# Substitutions in a minibinder against a Motiliproteus acyltransferase domain protein

The target was a phospholipid/glycerol acyltransferase domain-containing protein from Motiliproteus: MARITCRLLLKLFGWQVDKQVPAAPKYILIGYPHTSNWDFILAMLAKGALNLRFHWVAKDSLFWWPLGPLMRAMGGIPVNRRISTGFIDQLALRYQQQDQLAIVITPEGTRSYRDYWKSGFYHLALAAKVPVALGYIDFPTKRLGIGPLIELSGDLDRDLTTIREFYADKVGLNPKDAGAIQFRKKRNAG

The starting design was an 87-residue minibinder: RKLKEIIEELKGLSAKEFEKYIKLLMKIVEEIDLDPEVRFLLMMIIYMMAKENKEENKNGKNNKDFEEKLEELKEILIAAVEEKEKQ

The site was a helical, largely hydrophobic surface formed by the target's N-terminal helix (T5, L8, L9, L12, F13), a stretch including N37, W38, I41 and M44, and a patch of L70, M71 and M74. The binder laid its third helix across this surface, while its fourth met target L8, L12 and F13.

All structures and effects on binding here were computed, and none was measured. Each variant was built on the best design so far, the incumbent, and compared with it.

## 1. M48E

The computational call for M48E was that binding went up. On binder helix 3, methionine had rested against target N37 and W38. Glutamate kept that packing, reached target I41 and hydrogen-bonded to N37. A carboxylate plausibly suited the asparagine's amide better than a thioether did. M48E was carried forward.

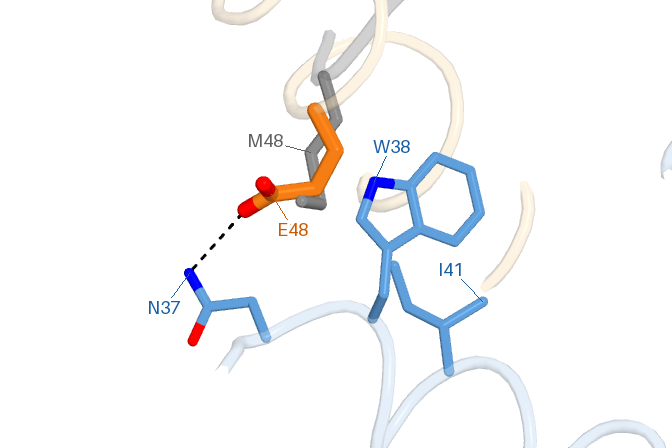
M48E beside target N37, W38 and I41, with the old side chain gray, the new one orange and target residues blue. The close-ups each come from a single predicted structure, whose polar contacts are dashed; the text follows the consensus of the predictions, so the two can differ.

## 2. E30A/E37Q

The binder with E30A/E37Q was predicted to match the incumbent. Position 30, on helix 2, made no lasting target contact with either side chain. On helix 3, Q37 kept the glutamate's packing against target M74 and added L70, without evident benefit. Neither substitution was kept.

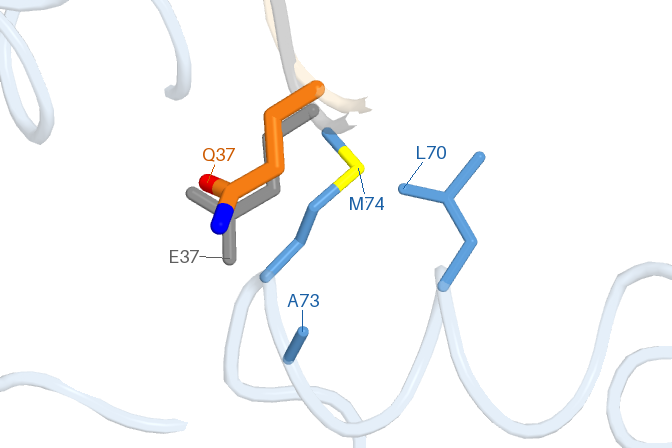
E37Q near target L70, A73 and M74.

## 3. K11E/V38L/A80L

With K11E/V38L/A80L, predicted affinity increased. Position 11, on helix 1, stayed clear of the target. Binder L38 retained the valine's contact with target T5 but gave up A2, and L80 on helix 4 grazed T5, which alanine had not reached. Binder I45 also gained target L45. The leucines may have covered the target's N-terminal helix better, though no substitution was tested alone. All three were carried forward.

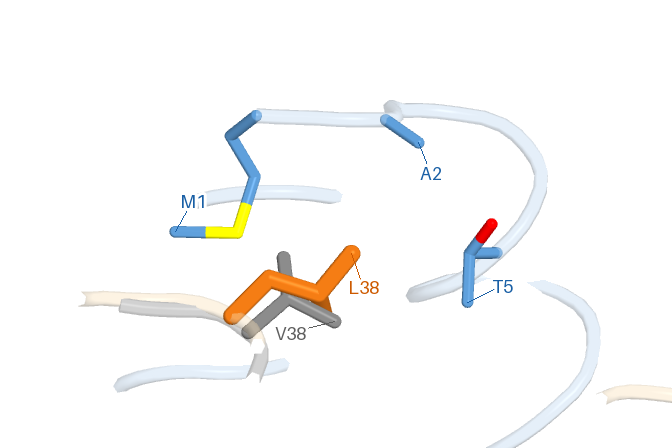
V38L beside target M1, A2 and T5.

## 4. K23R/E30A/K64S

Modelled binding after K23R/E30A/K64S was about the same. None of these positions, on helices 2 and 4, engaged the target before or after. Binder I76 lost its contact with target L12 at no apparent cost, and the incumbent stayed.

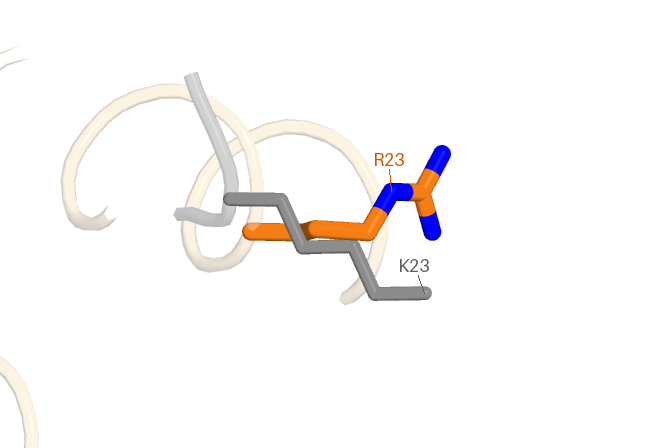
K23R, with no target residue close enough to draw.

## 5. I45F/E52Q/L80V

For I45F/E52Q/L80V, the prediction was that binding fell. Binder I45 had sat centrally among target L9, F13, W38, I41 and L45; phenylalanine kept these and added L12. Binder Q52 preserved the hydrogen bond to target W38 but lost the packing against it, and V80 only brushed target M1 and T5. Crowding by the ring or poorer cover of the tryptophan could have been responsible. The variant was dropped.

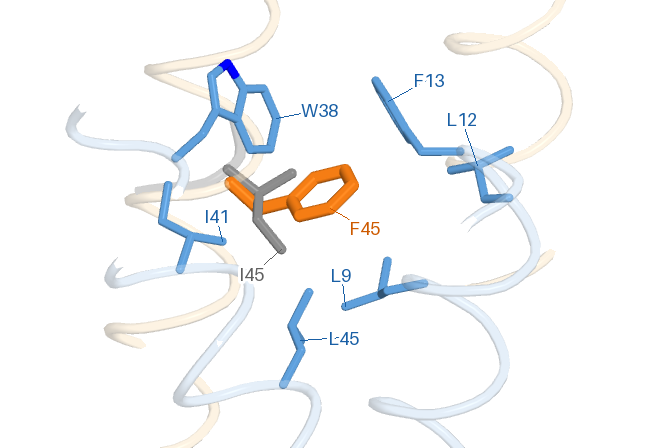
I45F among target L9, L12, F13, W38, I41 and L45.

## 6. K27E/N53L

The K27E/N53L binder was computed to be level with the incumbent. Neither the charge reversal on helix 2 nor the leucine on helix 3 created a target contact, and the original residues had made none. Both were set aside.

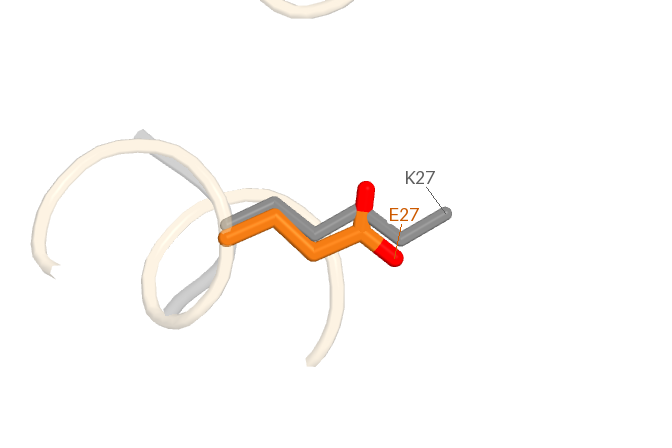
K27E, with no target residue within drawing range.

## 7. N53L

With N53L alone, expected affinity held. Although it followed the interface residue E52 on the binder, position 53 again failed to engage the target, so the added hydrophobicity presumably had nothing to bury against. Asparagine stayed.

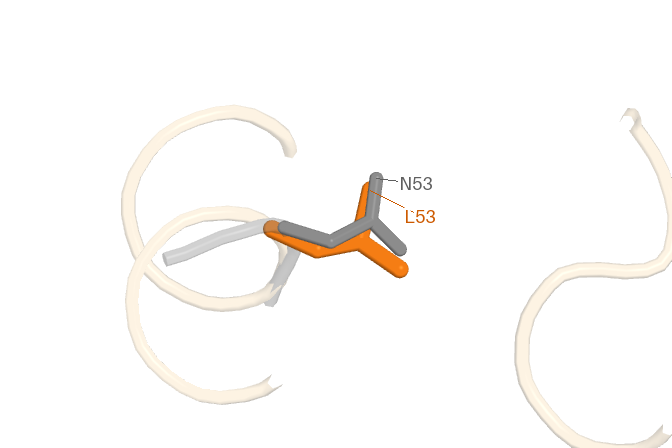
N53L, with no target residue near enough to show.

## 8. F40Y/M44F

After F40Y/M44F, predicted binding was weaker. Binder F40 had packed against target L70, M71 and M74, whereas tyrosine retained only L70. Binder F44 kept the methionine's contacts with target F40 and I41 and added N37, while binder L41 traded target M74 for L45. A hydroxyl may have fitted poorly in the nonpolar patch, but the rigid ring at 44 could also have shifted the helix. Neither was retained.

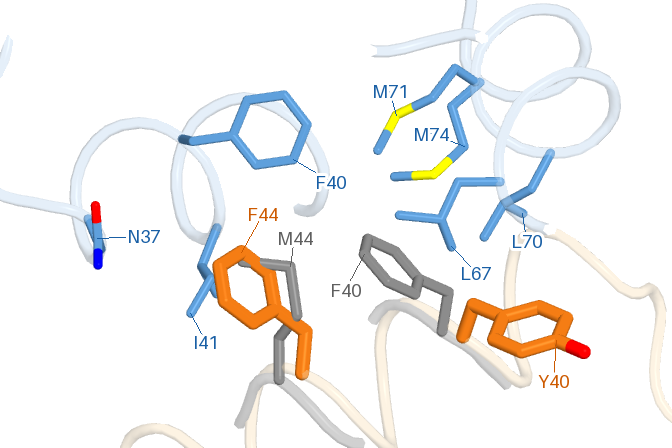
F40Y and M44F with target N37, F40, I41, L67, L70, M71 and M74.

## 9. I45V

The modelled effect of I45V on binding was flat. The shorter side chain kept only target F13, and binder E52 lost its hold on target W38. Binder L41 exchanged target M74 for I41 and L45, and binder E37 gained target A73, so repacking may have offset the losses. Isoleucine stayed.

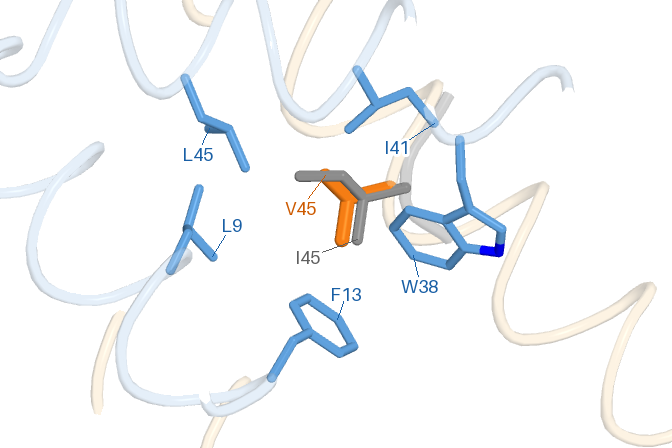
I45V among target L9, F13, W38, I41 and L45.

## 10. E37L

The E37L binder was predicted to underperform the incumbent. Leucine packed against target M74 just as glutamate had, so the contacts did not explain the decline. The substitution was discarded.

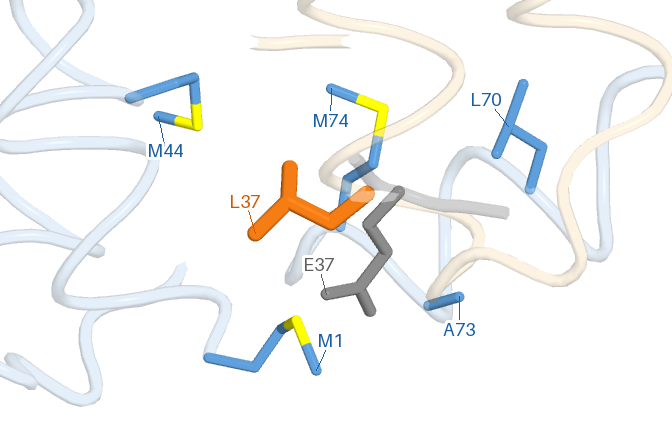
E37L near target M1, M44, L70, A73 and M74.

## 11. L41F

As a result of L41F, computed affinity decreased sharply. Binder L41 had lain against target M44 and M74; phenylalanine kept both and also touched target F40. The likeliest reading was that a broad, rigid ring fitted badly in a space suited to leucine, despite the extra contact. Leucine stayed.

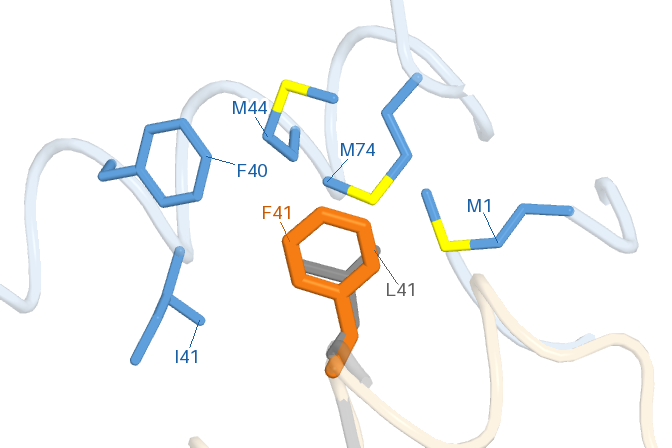
L41F among target M1, F40, I41, M44 and M74.

## 12. L38H/E72V

Binding after L38H/E72V was predicted to be much weaker. Binder H38 left target T5 to lie against M1 and hydrogen-bond to its backbone, while V72 on helix 4 kept the glutamate's contact with target L12. Binder L41, L42 and K69 lost target M74, L9 and F13 respectively, with L41 moving to target I41 and L42 to M1. This suggested a disturbed fit along the interface, though neither substitution could be singled out. Both were dropped.

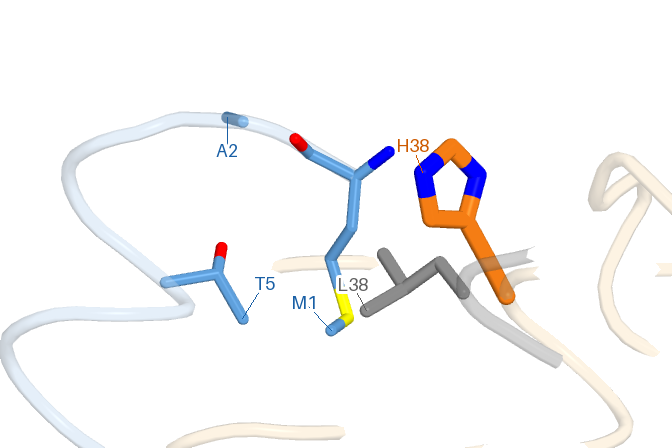
L38H beside target M1, A2 and T5.

## 13. E72G/K84A

For E72G/K84A, the calculation pointed to stronger binding. Binder E72 had packed against target L12, which glycine only skimmed. Binder A84 lightly touched target M1, where lysine had made no lasting contact, and binder I76 gained target L9. Removing long, charged side chains may have let helix 4 settle closer, although their separate contributions were unresolved. Both were carried forward.

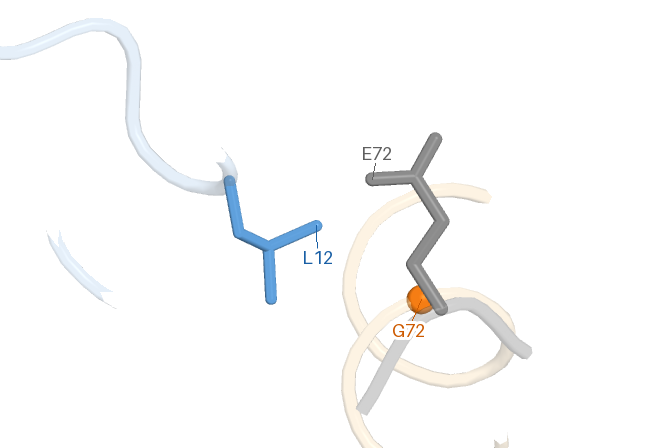
E72G beside target L12.

## 14. L41Y/L42M

The L41Y/L42M binder fell short of the incumbent in the prediction. Binder Y41 kept target M44 and M74 and added L45, while M42 preserved the leucine's contact with target L9. Binder M49 and L73 gained target W38 and L12 respectively. As with L41F, a ring at 41 accompanied more contacts but a poorer result, suggesting a shape mismatch, though M42 may have contributed. The incumbent stayed.

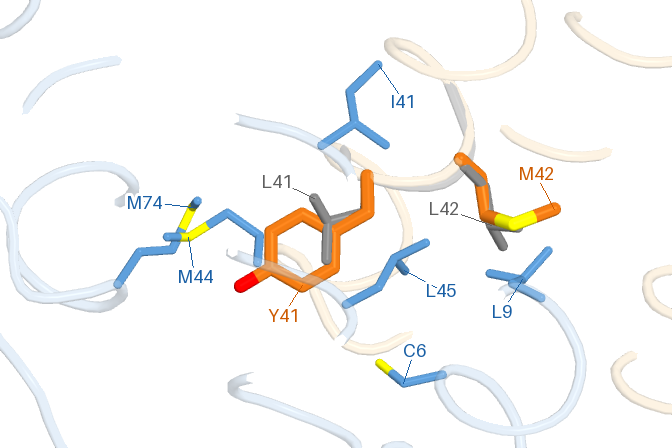
L41Y and L42M with target C6, L9, I41, M44, L45 and M74.

## 15. E37Q/K61E

With E37Q/K61E, modelled affinity held steady. Binder Q37 again added target L70 to the existing M74 contact, and position 61, in a loop, remained away from the target. As in variant 2, neutralizing position 37 brought no evident gain, and neither change was kept.

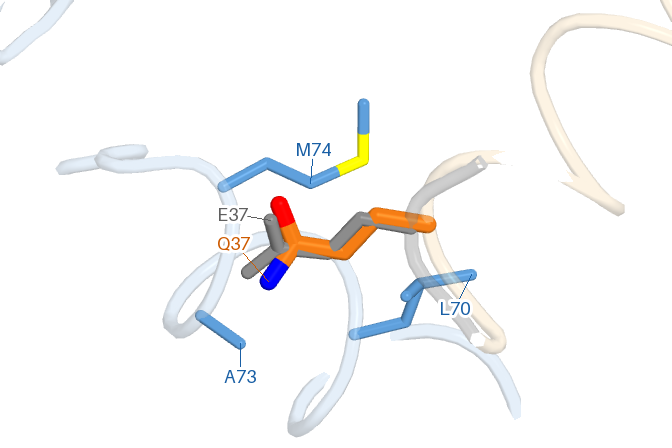
E37Q alongside target L70, A73 and M74.

## 16. E37I

Predicted binding after E37I was essentially unchanged. Isoleucine extended the packing from target M74 to L70 and A73. Position 37 therefore did not seem to need a charge, and why isoleucine was tolerated when leucine was not remained unclear. Glutamate stayed.

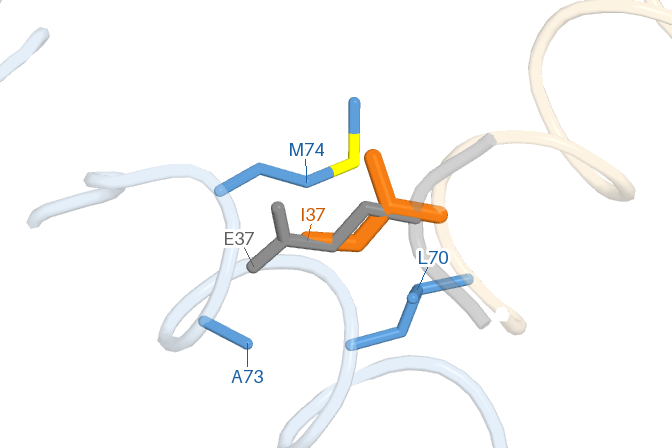
E37I near target L70, A73 and M74.

## 17. L38N/L80E

The computed call for L38N/L80E was that binding went down. Binder N38 moved from target T5 to M1, hydrogen-bonding to its backbone, while E80 exchanged the leucine's packing on M1 for packing and a hydrogen bond with T5. Binder L42 and I45 lost target L9, and binder L41 lost target M74. The resemblance to variant 12 suggested that a polar residue at 38 drew the binder toward M1 at the expense of hydrophobic packing, though it was never tested alone. The variant was dropped.

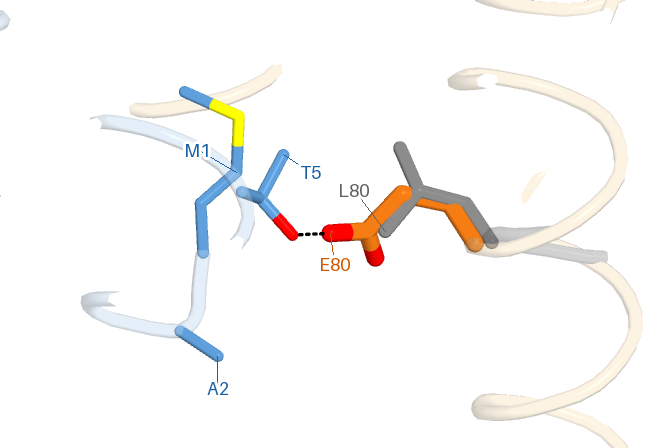
L80E beside target M1, A2 and T5.

## The final design and what the target favors

The best design was variant 13, carrying K11E/V38L/M48E/E72G/A80L/K84A, with a confidently modelled interface and far stronger predicted binding than the start: RKLKEIIEELEGLSAKEFEKYIKLLMKIVEEIDLDPELRFLLMMIIYEMAKENKEENKNGKNNKDFEEKLEGLKEILIALVEEAEKQ

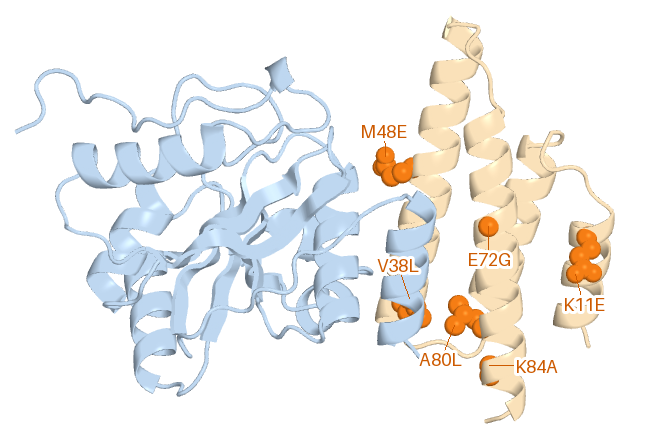
The final complex, with the target pale blue, the binder pale orange and side chains that differ from the start as orange spheres.

The predictions favored a hydrophobic face on binder helix 3: phenylalanine at 40 against target L70, M71 and M74, leucine at 41 against target M44 and M74, leucine at 42 against target L9, and methionine at 44 against target F40 and I41. Binder position 45, facing target F13 and its neighbors, accepted isoleucine or valine.

Polar side chains suited the edge around target N37 and W38. Glutamate at binder 48, hydrogen-bonded to N37, was the only predicted gain traced to a single substitution, and binder E52 bonded to W38. Along the target's N-terminal helix, the predictions favored leucines at binder 38 and 80 and small residues at 72 and 84, each within a combination, with binder I76 covering target L8, L9 and L12.

The clearest thing to avoid was an aromatic ring at binder 41. Leucine at 37 also lowered predicted binding, as did combinations with polar residues at 38, tyrosine at 40, or phenylalanine at 44 or 45. Variants confined to positions away from the target made little difference, and extra contacts or hydrogen bonds alone did not reliably improve the prediction.